Interviewer: We start from a 77-residue minibinder against Spore-associated protein A from Actinomycetes.

The target sequence is MRIGRKAASIALALGLGAGGVLGTAAPAAAATYGGECGSGYGVVNSAPIGSLGTVFLTYNNSNGNNCAVAKRNSAGSAVLIEVGLSIYPEGNHWDAYEGDYFTSYAGPVYLNAAGRCVSWMGRISGTEGGDRGTNCG

The starting binder is QKLSEEELEEFLEYLQEQIKEYGSKSLAAGLDSGDREAQRAVVESFKNDPASFTRAQRRAINAAIADFRLSRRNRRR

This is the structural model for those sequences.
């Protein structure tokens, strides 16, 4: 069984031991996709959200849906985490969106964009990552 | 990250434009008033104490802010 969201954050903090860094805590490892979109969805793209986290774009070949999640590198006190997904060009609206105060991640959000390009973003405490007009198959 | 004071004024203008263009039903969570000062009060309350809002209200307000930021970026391109 995979380590849960909270346990994954702890494992990341412990996994950076060793090295020549004196007197400081090891940096948190980059977030990894943990299956949050559910079975049938596989990661097809990702982008950093500054130094704070990663937004993942997934796709399910069986139903043609994209799904996105935005995850922190380290869980902690709740902060504003947002994830957005639109068919490109996105205009002035996120077709699928979730944003609230979360300890670890926002999403999953789903959008059928089979055969279309997508725009996707993750935002953590105002720092944004993602890309526009990708994954056009 | 919360709206800055400069962003707040721009967001209120955006909300007024949304109501004018698409009607008040384009917005929710107390942002659907034609009264700019009522909208300001809702946004200020949300900035100061988001926990006092329901989950649905927080999602709607955050979604409106996210769309506002997207609309500004798209106009600048």
């Amino acid at each position: 069984m995979r380590i849960g969201r909270k346990a994954a954050s702890i494992a990341l903090a412990l996994g950076l031991g060793a090295g020549g860094v004196l007197g400081t805590a090891a940096p948190a490892a980059a977030a990894t996709y943990g299956g949050e979109c559910g079975s049938g969805y596989g990661v097809v793209n990702s982008a950093p959200i500054g130094s704070l986290g990663t937004v993942f774009l997934t796709y399910n070949n069986s139903n043609g849906n994209n799904c996105a999640v935005a995850k922190r590198n380290s869980a902690g006190s709740a902060v504003l985490i947002e994830v957005g997904l639109s068919i490109y060009p996105e205009g002035n609206h996120w077709d699928a969106y979730e944003g609230d105060y979360f300890t670890s991640y926002a999403g999953p959000v789903y959008l059928n964009a089979a055969g279309r390009c997508v725009s996707w973003m993750g935002r953590i405490s105002g720092t944004e990552g993602g890309d526009r007009g990708t994954n056009c198959g | 990250q919360k709206l800055s004071e400069e962003e707040l004024e721009e967001f209120l203008e955006y909300l007024q434009e949304q109501i004018k263009e698409y009607g008040s039903k384009s917005l929710a969570a107390g942002l659907d008033s034609g009264d700019r000062e009522a909208q300001r009060a809702v946004v200020e309350s949300f900035k100061n104490d988001p926990a006092s809002f329901t989950r649905a209200q927080r999602r709607a307000i955050n979604a409106a802010i996210a769309d506002f930021r997207l609309s500004r970026r798209n106009r600048r391109r």

How does it sit?

Designer: Mostly on its third helix. Binder R58 forms a salt bridge with target D100, while binder N62, A63 and A66 gather around target Y97. Further along, binder D67, L70, S71 and N74 meet the target loop from E90 to W94. All structures and binding effects here are computed, not measured.

Interviewer: What does the mutant Q18N+A63H do? Take the replaced residues as the binder's and their partners as the target's.

Designer: The modelled interface improves, making this the current lead. H63 keeps alanine's contact with Y97 and adds a hydrogen bond to the W94 backbone. Position 18, in helix 1, has no lasting contact either way, so histidine is the likelier cause, though it isn't tested alone.

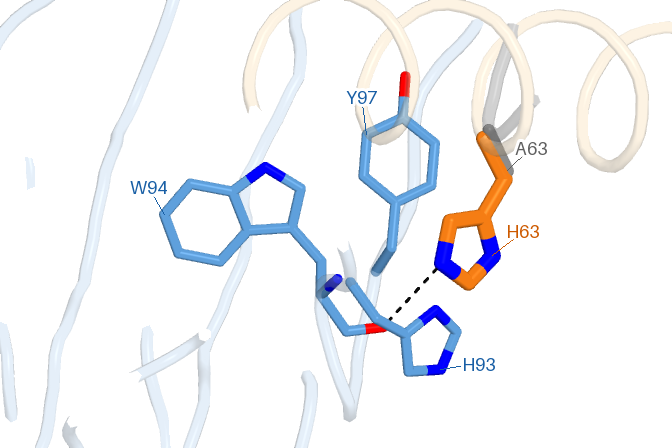
A63H near target H93, W94 and Y97, with the old binder laid onto the new pose, the old side chain gray, the new orange and target residues blue. Throughout, dashed lines are the polar contacts of just the one model drawn; a bond that most other predictions lack is treated as absent in the text.

Interviewer: And Y14T+R58H?

Designer: A large predicted loss, with no reliable placement of the binder. Histidine is shorter than arginine and mostly uncharged, so it probably cannot keep the D100 salt bridge. Y14, in helix 1, only brushed N92, but its replacement may matter too.

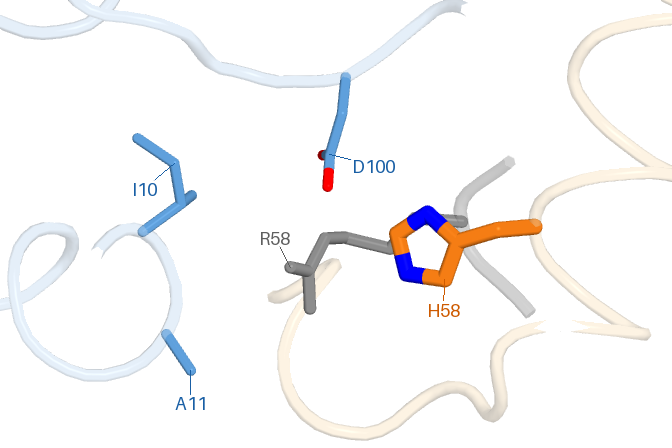
R58H overlaid on the earlier pose, with target I10, A11 and D100.

Interviewer: How about Q1H+H63F+A66I?

Designer: The modelled interface deteriorates sharply, leaving the pose uncertain. The terminal Q1 made only glancing contacts. Phenylalanine lacks the ring nitrogens that let H63 hydrogen-bond, and branched isoleucine may crowd Y97 where alanine fitted.

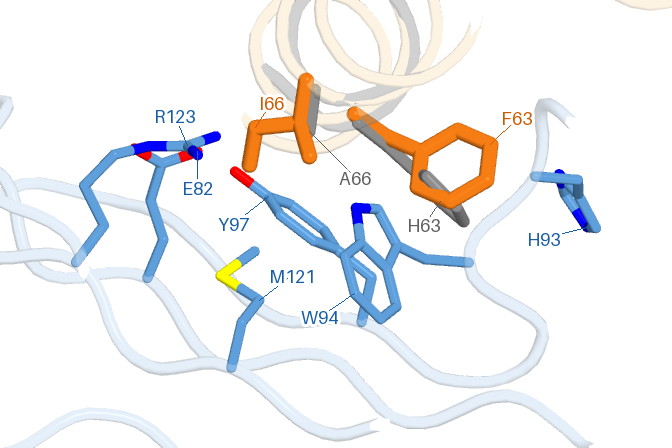
H63F and A66I overlaid on the earlier pose, with target residues including W94 and Y97.

Interviewer: What happens with Y14F+S24P+H63K?

Designer: It comes out behind in the prediction. K63 still reaches the W94 backbone and Y97, F14 still grazes N92, and loop position 24 stays off the target. Elsewhere, binder R58 loses its packing against D100, and binder D67 its hydrogen bond to H93. The replacements' own contacts don't explain that.

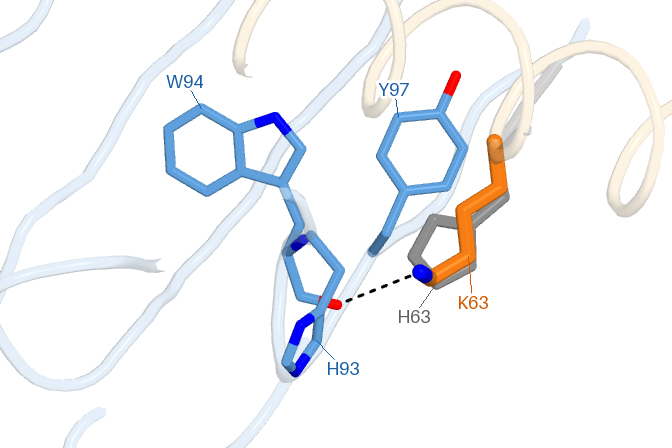
H63K beside target H93, W94 and Y97.

Interviewer: And R58K+N62I?

Designer: That is predicted to weaken binding greatly, and no dependable pose emerges. Lysine keeps the charge facing D100 but lacks arginine's broad hydrogen-bonding head. Isoleucine removes the amide of N62, a residue that lay against Y97 and hydrogen-bonded to the G99 backbone. Either could be responsible.

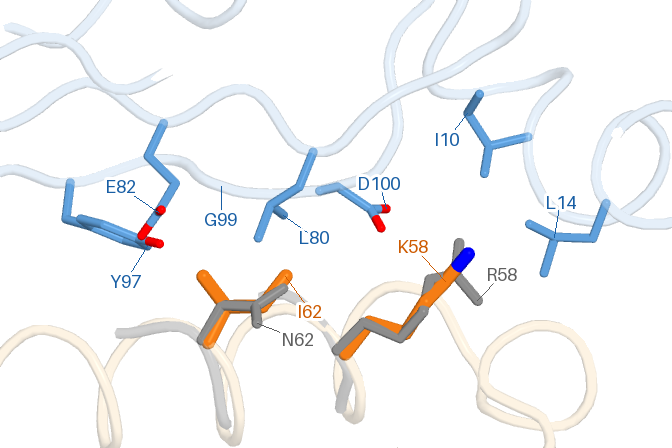
R58K and N62I overlaid on the earlier pose, with target residues including Y97, G99 and D100.

Interviewer: What about R59K+N62F?

Designer: The prediction is essentially unchanged, so the current lead stays. Position 59, in helix 3, only skims the strand around Y97 with either residue. F62 gives up the G99 hydrogen bond but keeps the backbone bond to Y97 and spreads over L80, Y97, D100 and Y101, plausibly an even trade.

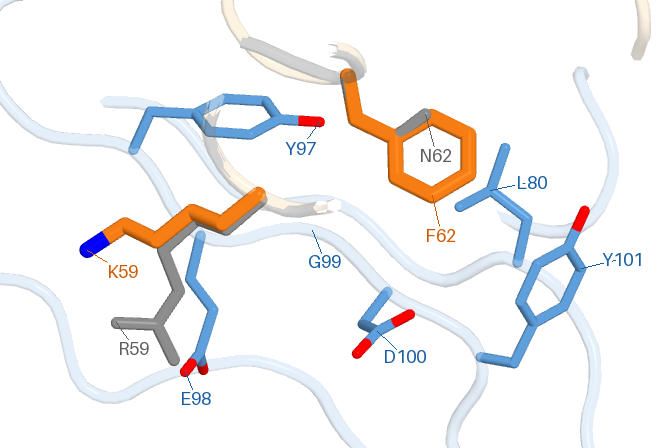
R59K and N62F with target L80 and Y97 through Y101.

Interviewer: How does N62M+R73Y+N74S fare?

Designer: The modelled interaction gets weaker. M62 lies against L80, Y97, G99 and D100 without asparagine's hydrogen bonds. Y73 rests on R132, removing a clash of like charges but also the current lead's salt bridge to E90. The shorter S74 loses hydrogen bonds to G91 and N92, and binder R58 no longer nestles against D100. Extra packing apparently doesn't repay these losses.

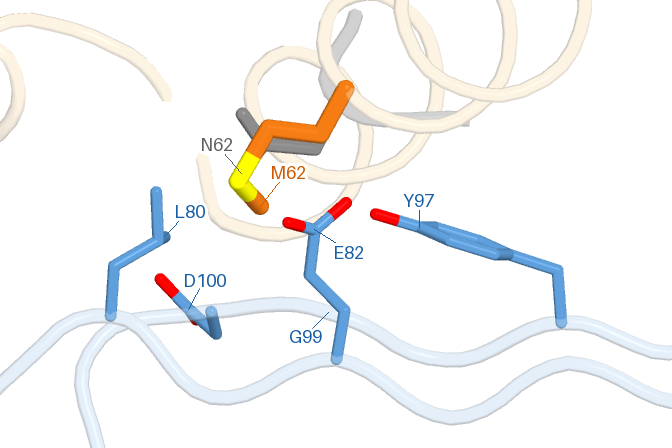
N62M among target L80, E82, Y97, G99 and D100.

Interviewer: And N62W+L70S+N74L?

Designer: Far behind in the prediction, with no settled pose. L70 covered E90, N92, H93 and W94, a surface serine is probably too small to fill. Leucine cannot make N74's side-chain hydrogen bonds, and tryptophan's share is unclear.

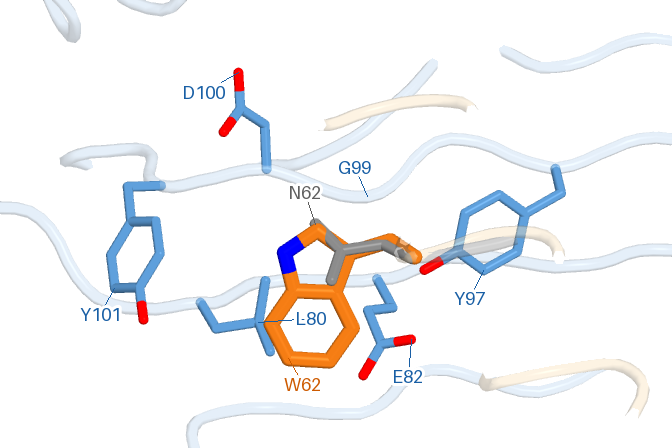
N62W overlaid on the earlier pose, with target residues including L80, Y97 and Y101.

Interviewer: What does R55L+H63Y give?

Designer: A steep predicted loss, and the binder's position becomes uncertain. R55, in helix 3, only grazed D100, though leucine removes a positive charge near that acid. Tyrosine, like phenylalanine, may fit poorly in histidine's place between W94 and Y97.

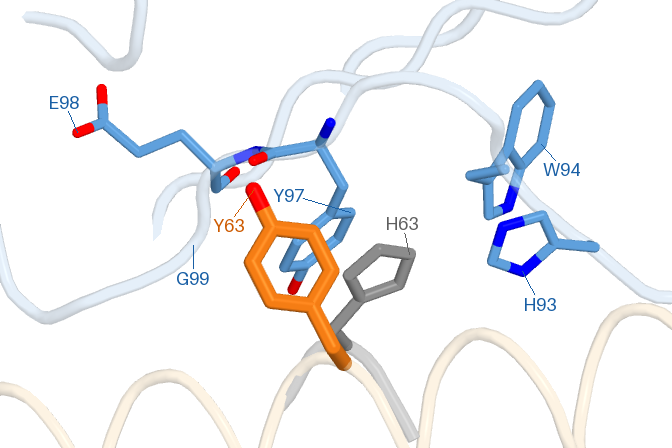
H63Y overlaid on the earlier pose, with target H93, W94 and Y97 through G99.

Interviewer: How about K47Q+R59K+D67G?

Designer: A predicted gain, and it becomes the current lead. Position 47, in helix 2, is off the interface, and K59 remains peripheral. Glycine surrenders D67's hydrogen bonds to H93 and W94, and binder N74 loses its bond to N92. But helix 1 now engages: binder Y14 hydrogen-bonds to the N92 backbone and binder E21 leans on H93. Removing the aspartate may let that helix approach the loop, although no mutant isolates this.

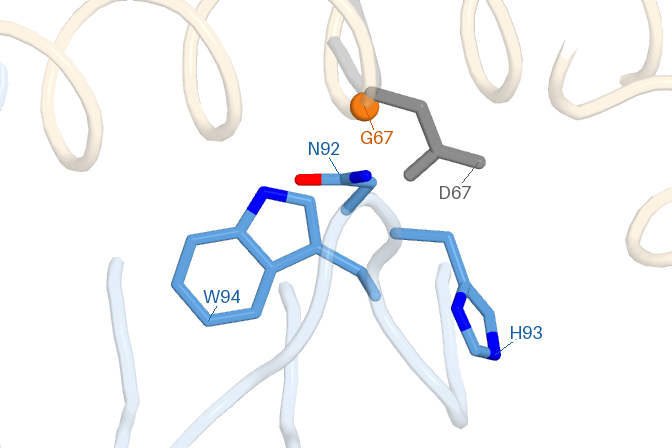
D67G facing target N92, H93 and W94.

Interviewer: And Y14F+S24G+N62F?

Designer: The prediction holds level. F14 exchanges its hydrogen bond for packing against N92, G24 stays clear of the target, and F62 again covers L80 and Y101. Binder Y22 and N74 gain hydrogen bonds to N92, perhaps compensating for the missing hydroxyl.

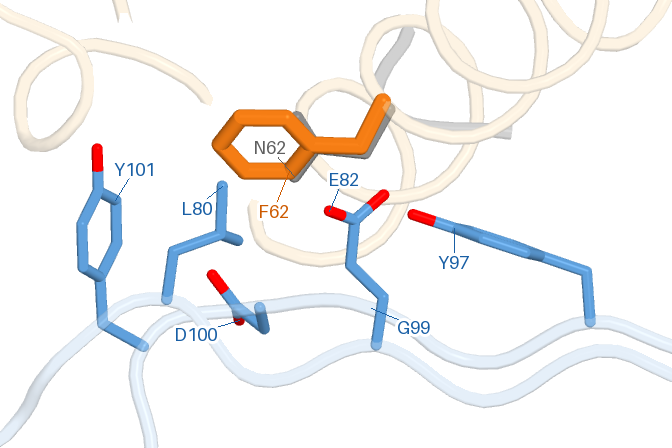
N62F with target residues including L80, Y97, D100 and Y101.

Interviewer: What about Y14T+N18S?

Designer: The modelled interaction gets much weaker. Y14's hydrogen bond and N18's light touch on N92 disappear, as does binder E21's contact with H93. Since phenylalanine can be tolerated at 14, the ring may be what holds helix 1 against the loop, though N18S could contribute.

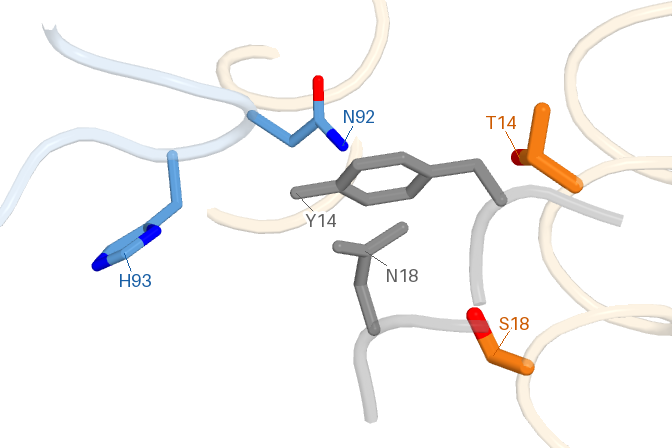
Y14T and N18S near target N92 and H93.

Interviewer: And Y14F+N62F+R73Q?

Designer: No real predicted change. The phenylalanines pack as before, and binder Y22 again bonds to N92. In the current lead, R73 pairs with E128 but sits near the positive R132. Neutral glutamine hydrogen-bonds to both, apparently giving up attraction and repulsion together.

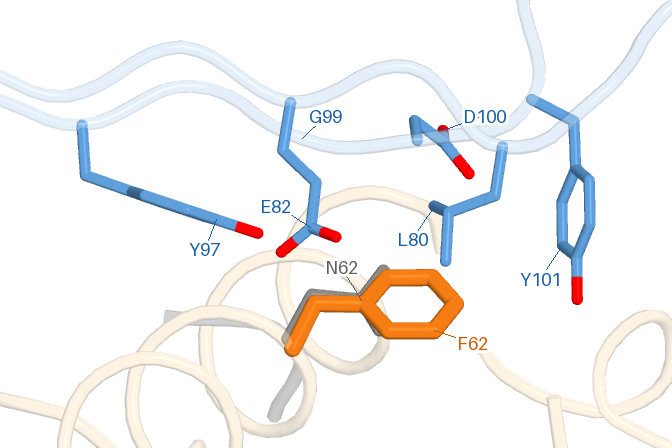
N62F surrounded by target residues including L80, Y97 and Y101.

Interviewer: What happens with Y22V+G67F+L70Y?

Designer: The modelled interface deteriorates. V22, in helix 1, loses a faint contact with H93. F67 presses along E90 through W94, and Y70 hydrogen-bonds to E90 and R132. Yet the binder shifts, pulling its N62 off Y97 and its S71 off N92. The added bulk seems to gain local contacts by unseating the helix.

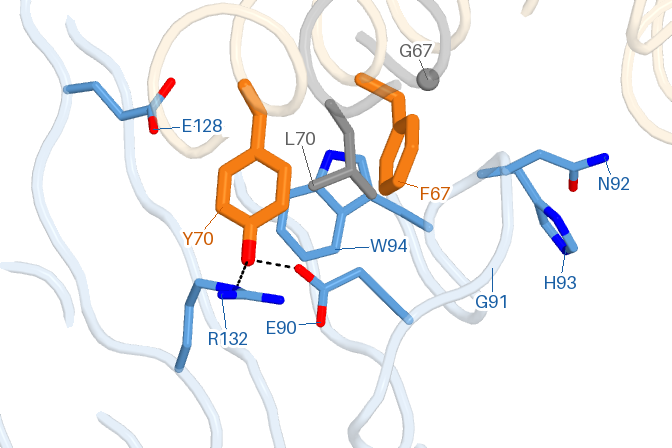
G67F and L70Y with target E90 through W94, E128 and R132.

Interviewer: How does R55K+N62F do?

Designer: It ties in the prediction. In the current lead, R55 forms salt bridges with E98 and D100, whereas lysine scarcely reaches D100. F62's broader packing might offset that, or those bridges may add little.

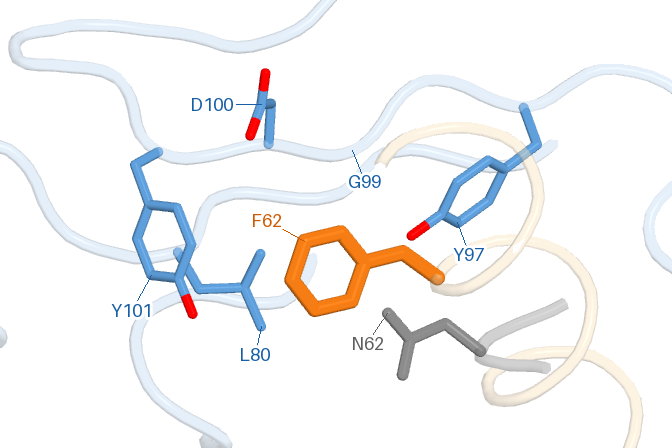
N62F beside target L80, Y97 and G99 through Y101.

Interviewer: And Q1R+R58E?

Designer: It is predicted to weaken binding severely, with no trustworthy pose. Glutamate puts a negative charge where arginine paired with D100, so repulsion is the likely cause. Q1's hydrogen bond to the S125 backbone is also at stake.

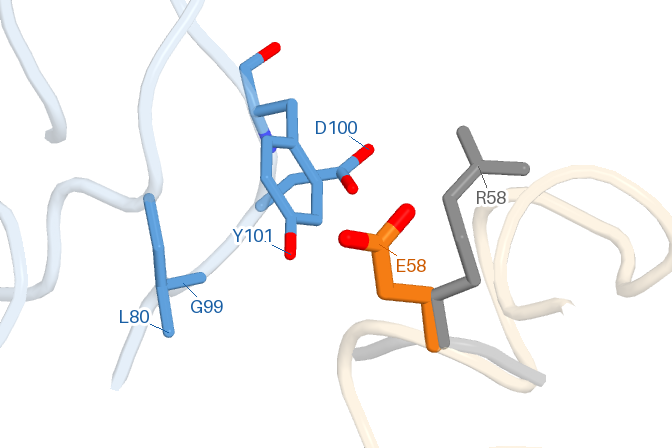
R58E overlaid on the earlier pose, with target L80 and G99 through Y101.

Interviewer: What about R55K+S71D?

Designer: The modelled interface is about as good as before. D71 sits against N92 as serine did. K55 again loses the salt bridges, this time without F62, suggesting they are dispensable.

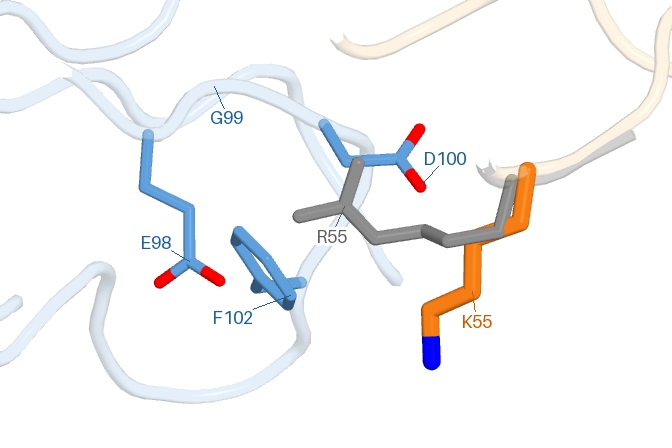
R55K near target E98, G99, D100 and F102.

Interviewer: And N18G+E21D+A66P?

Designer: A heavy predicted loss, with the placement unresolved. Proline probably disrupts helix 3 just where A66 meets Y97. Glycine may loosen helix 1 near N92, and aspartate may fall short of E21's contact with H93.

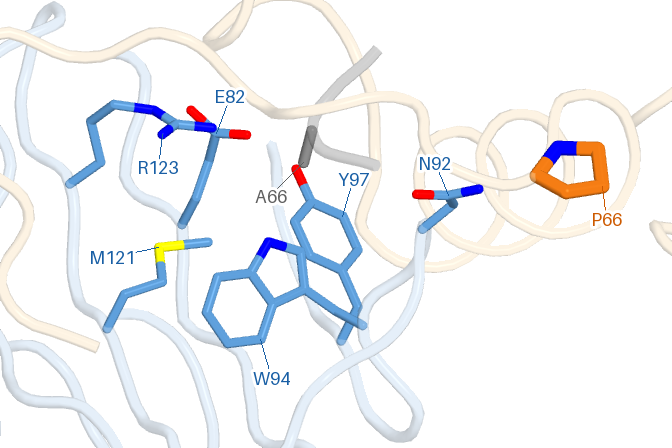
A66P overlaid on the earlier pose, with target residues including W94, Y97 and R123.

Interviewer: How about S24G+A41Q+N62F?

Designer: Neither a predicted gain nor a loss. Position 24 and helix 2's position 41 make no persistent contact. F62 covers L80, Y97, D100 and Y101 but loses the backbone bond to Y97, so more contact again brings no advantage.

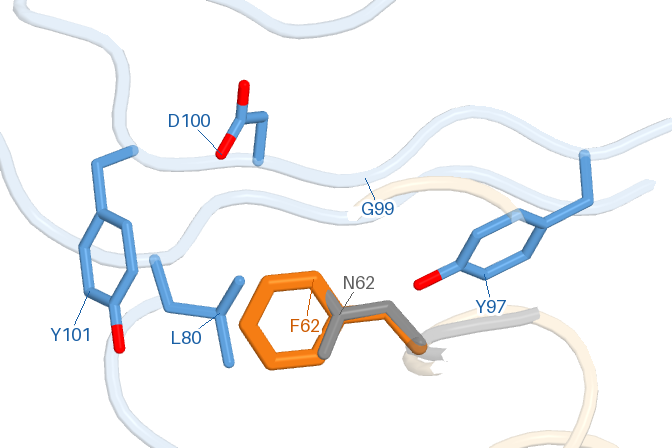
N62F against target L80, Y97 and G99 through Y101.

Interviewer: Which design is best overall?

Designer: The current lead, carrying Q18N+K47Q+R59K+A63H+D67G. It comes out far ahead of the start in the prediction, with a confidently modelled interface.

Its sequence is QKLSEEELEEFLEYLQENIKEYGSKSLAAGLDSGDREAQRAVVESFQNDPASFTRAQRKAINHAIAGFRLSRRNRRR

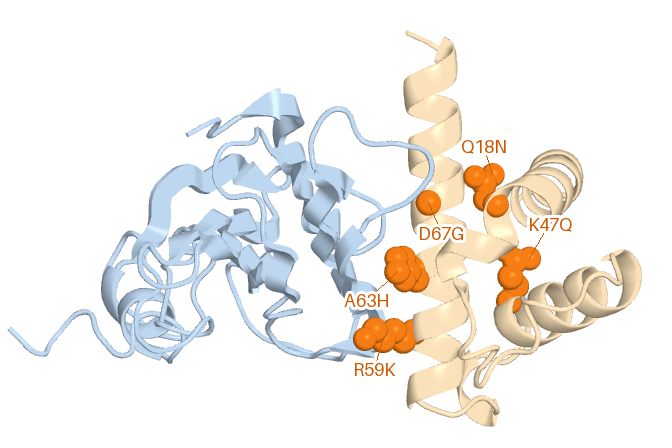
The final complex, with the target pale blue, the binder pale orange and side chains that differ from the start as orange spheres.

Interviewer: What does this target want from a binder?

Designer: The predictions favor a helix running from target D100, across Y97, to the E90–W94 loop. Replacements came in groups, so individual preferences are inferences. On the binder, they favor arginine at 58 for D100, histidine at 63 for W94 and Y97, small alanine at 66, and asparagine or phenylalanine at 62. At the loop, they favor glycine at 67, leucine at 70 and a hydrogen-bonding asparagine at 74, with an aromatic ring at 14 and glutamate at 21 supporting from helix 1.

Lysine at 55, aspartate at 71 and glutamine at 73 appear tolerated. The predictions argue against replacing R58, especially with an acid, and against phenylalanine or tyrosine at 63, isoleucine or proline at 66, threonine at 14, and added bulk at 67 and 70 together. New contacts seem worth little if they pull the helix away from Y97.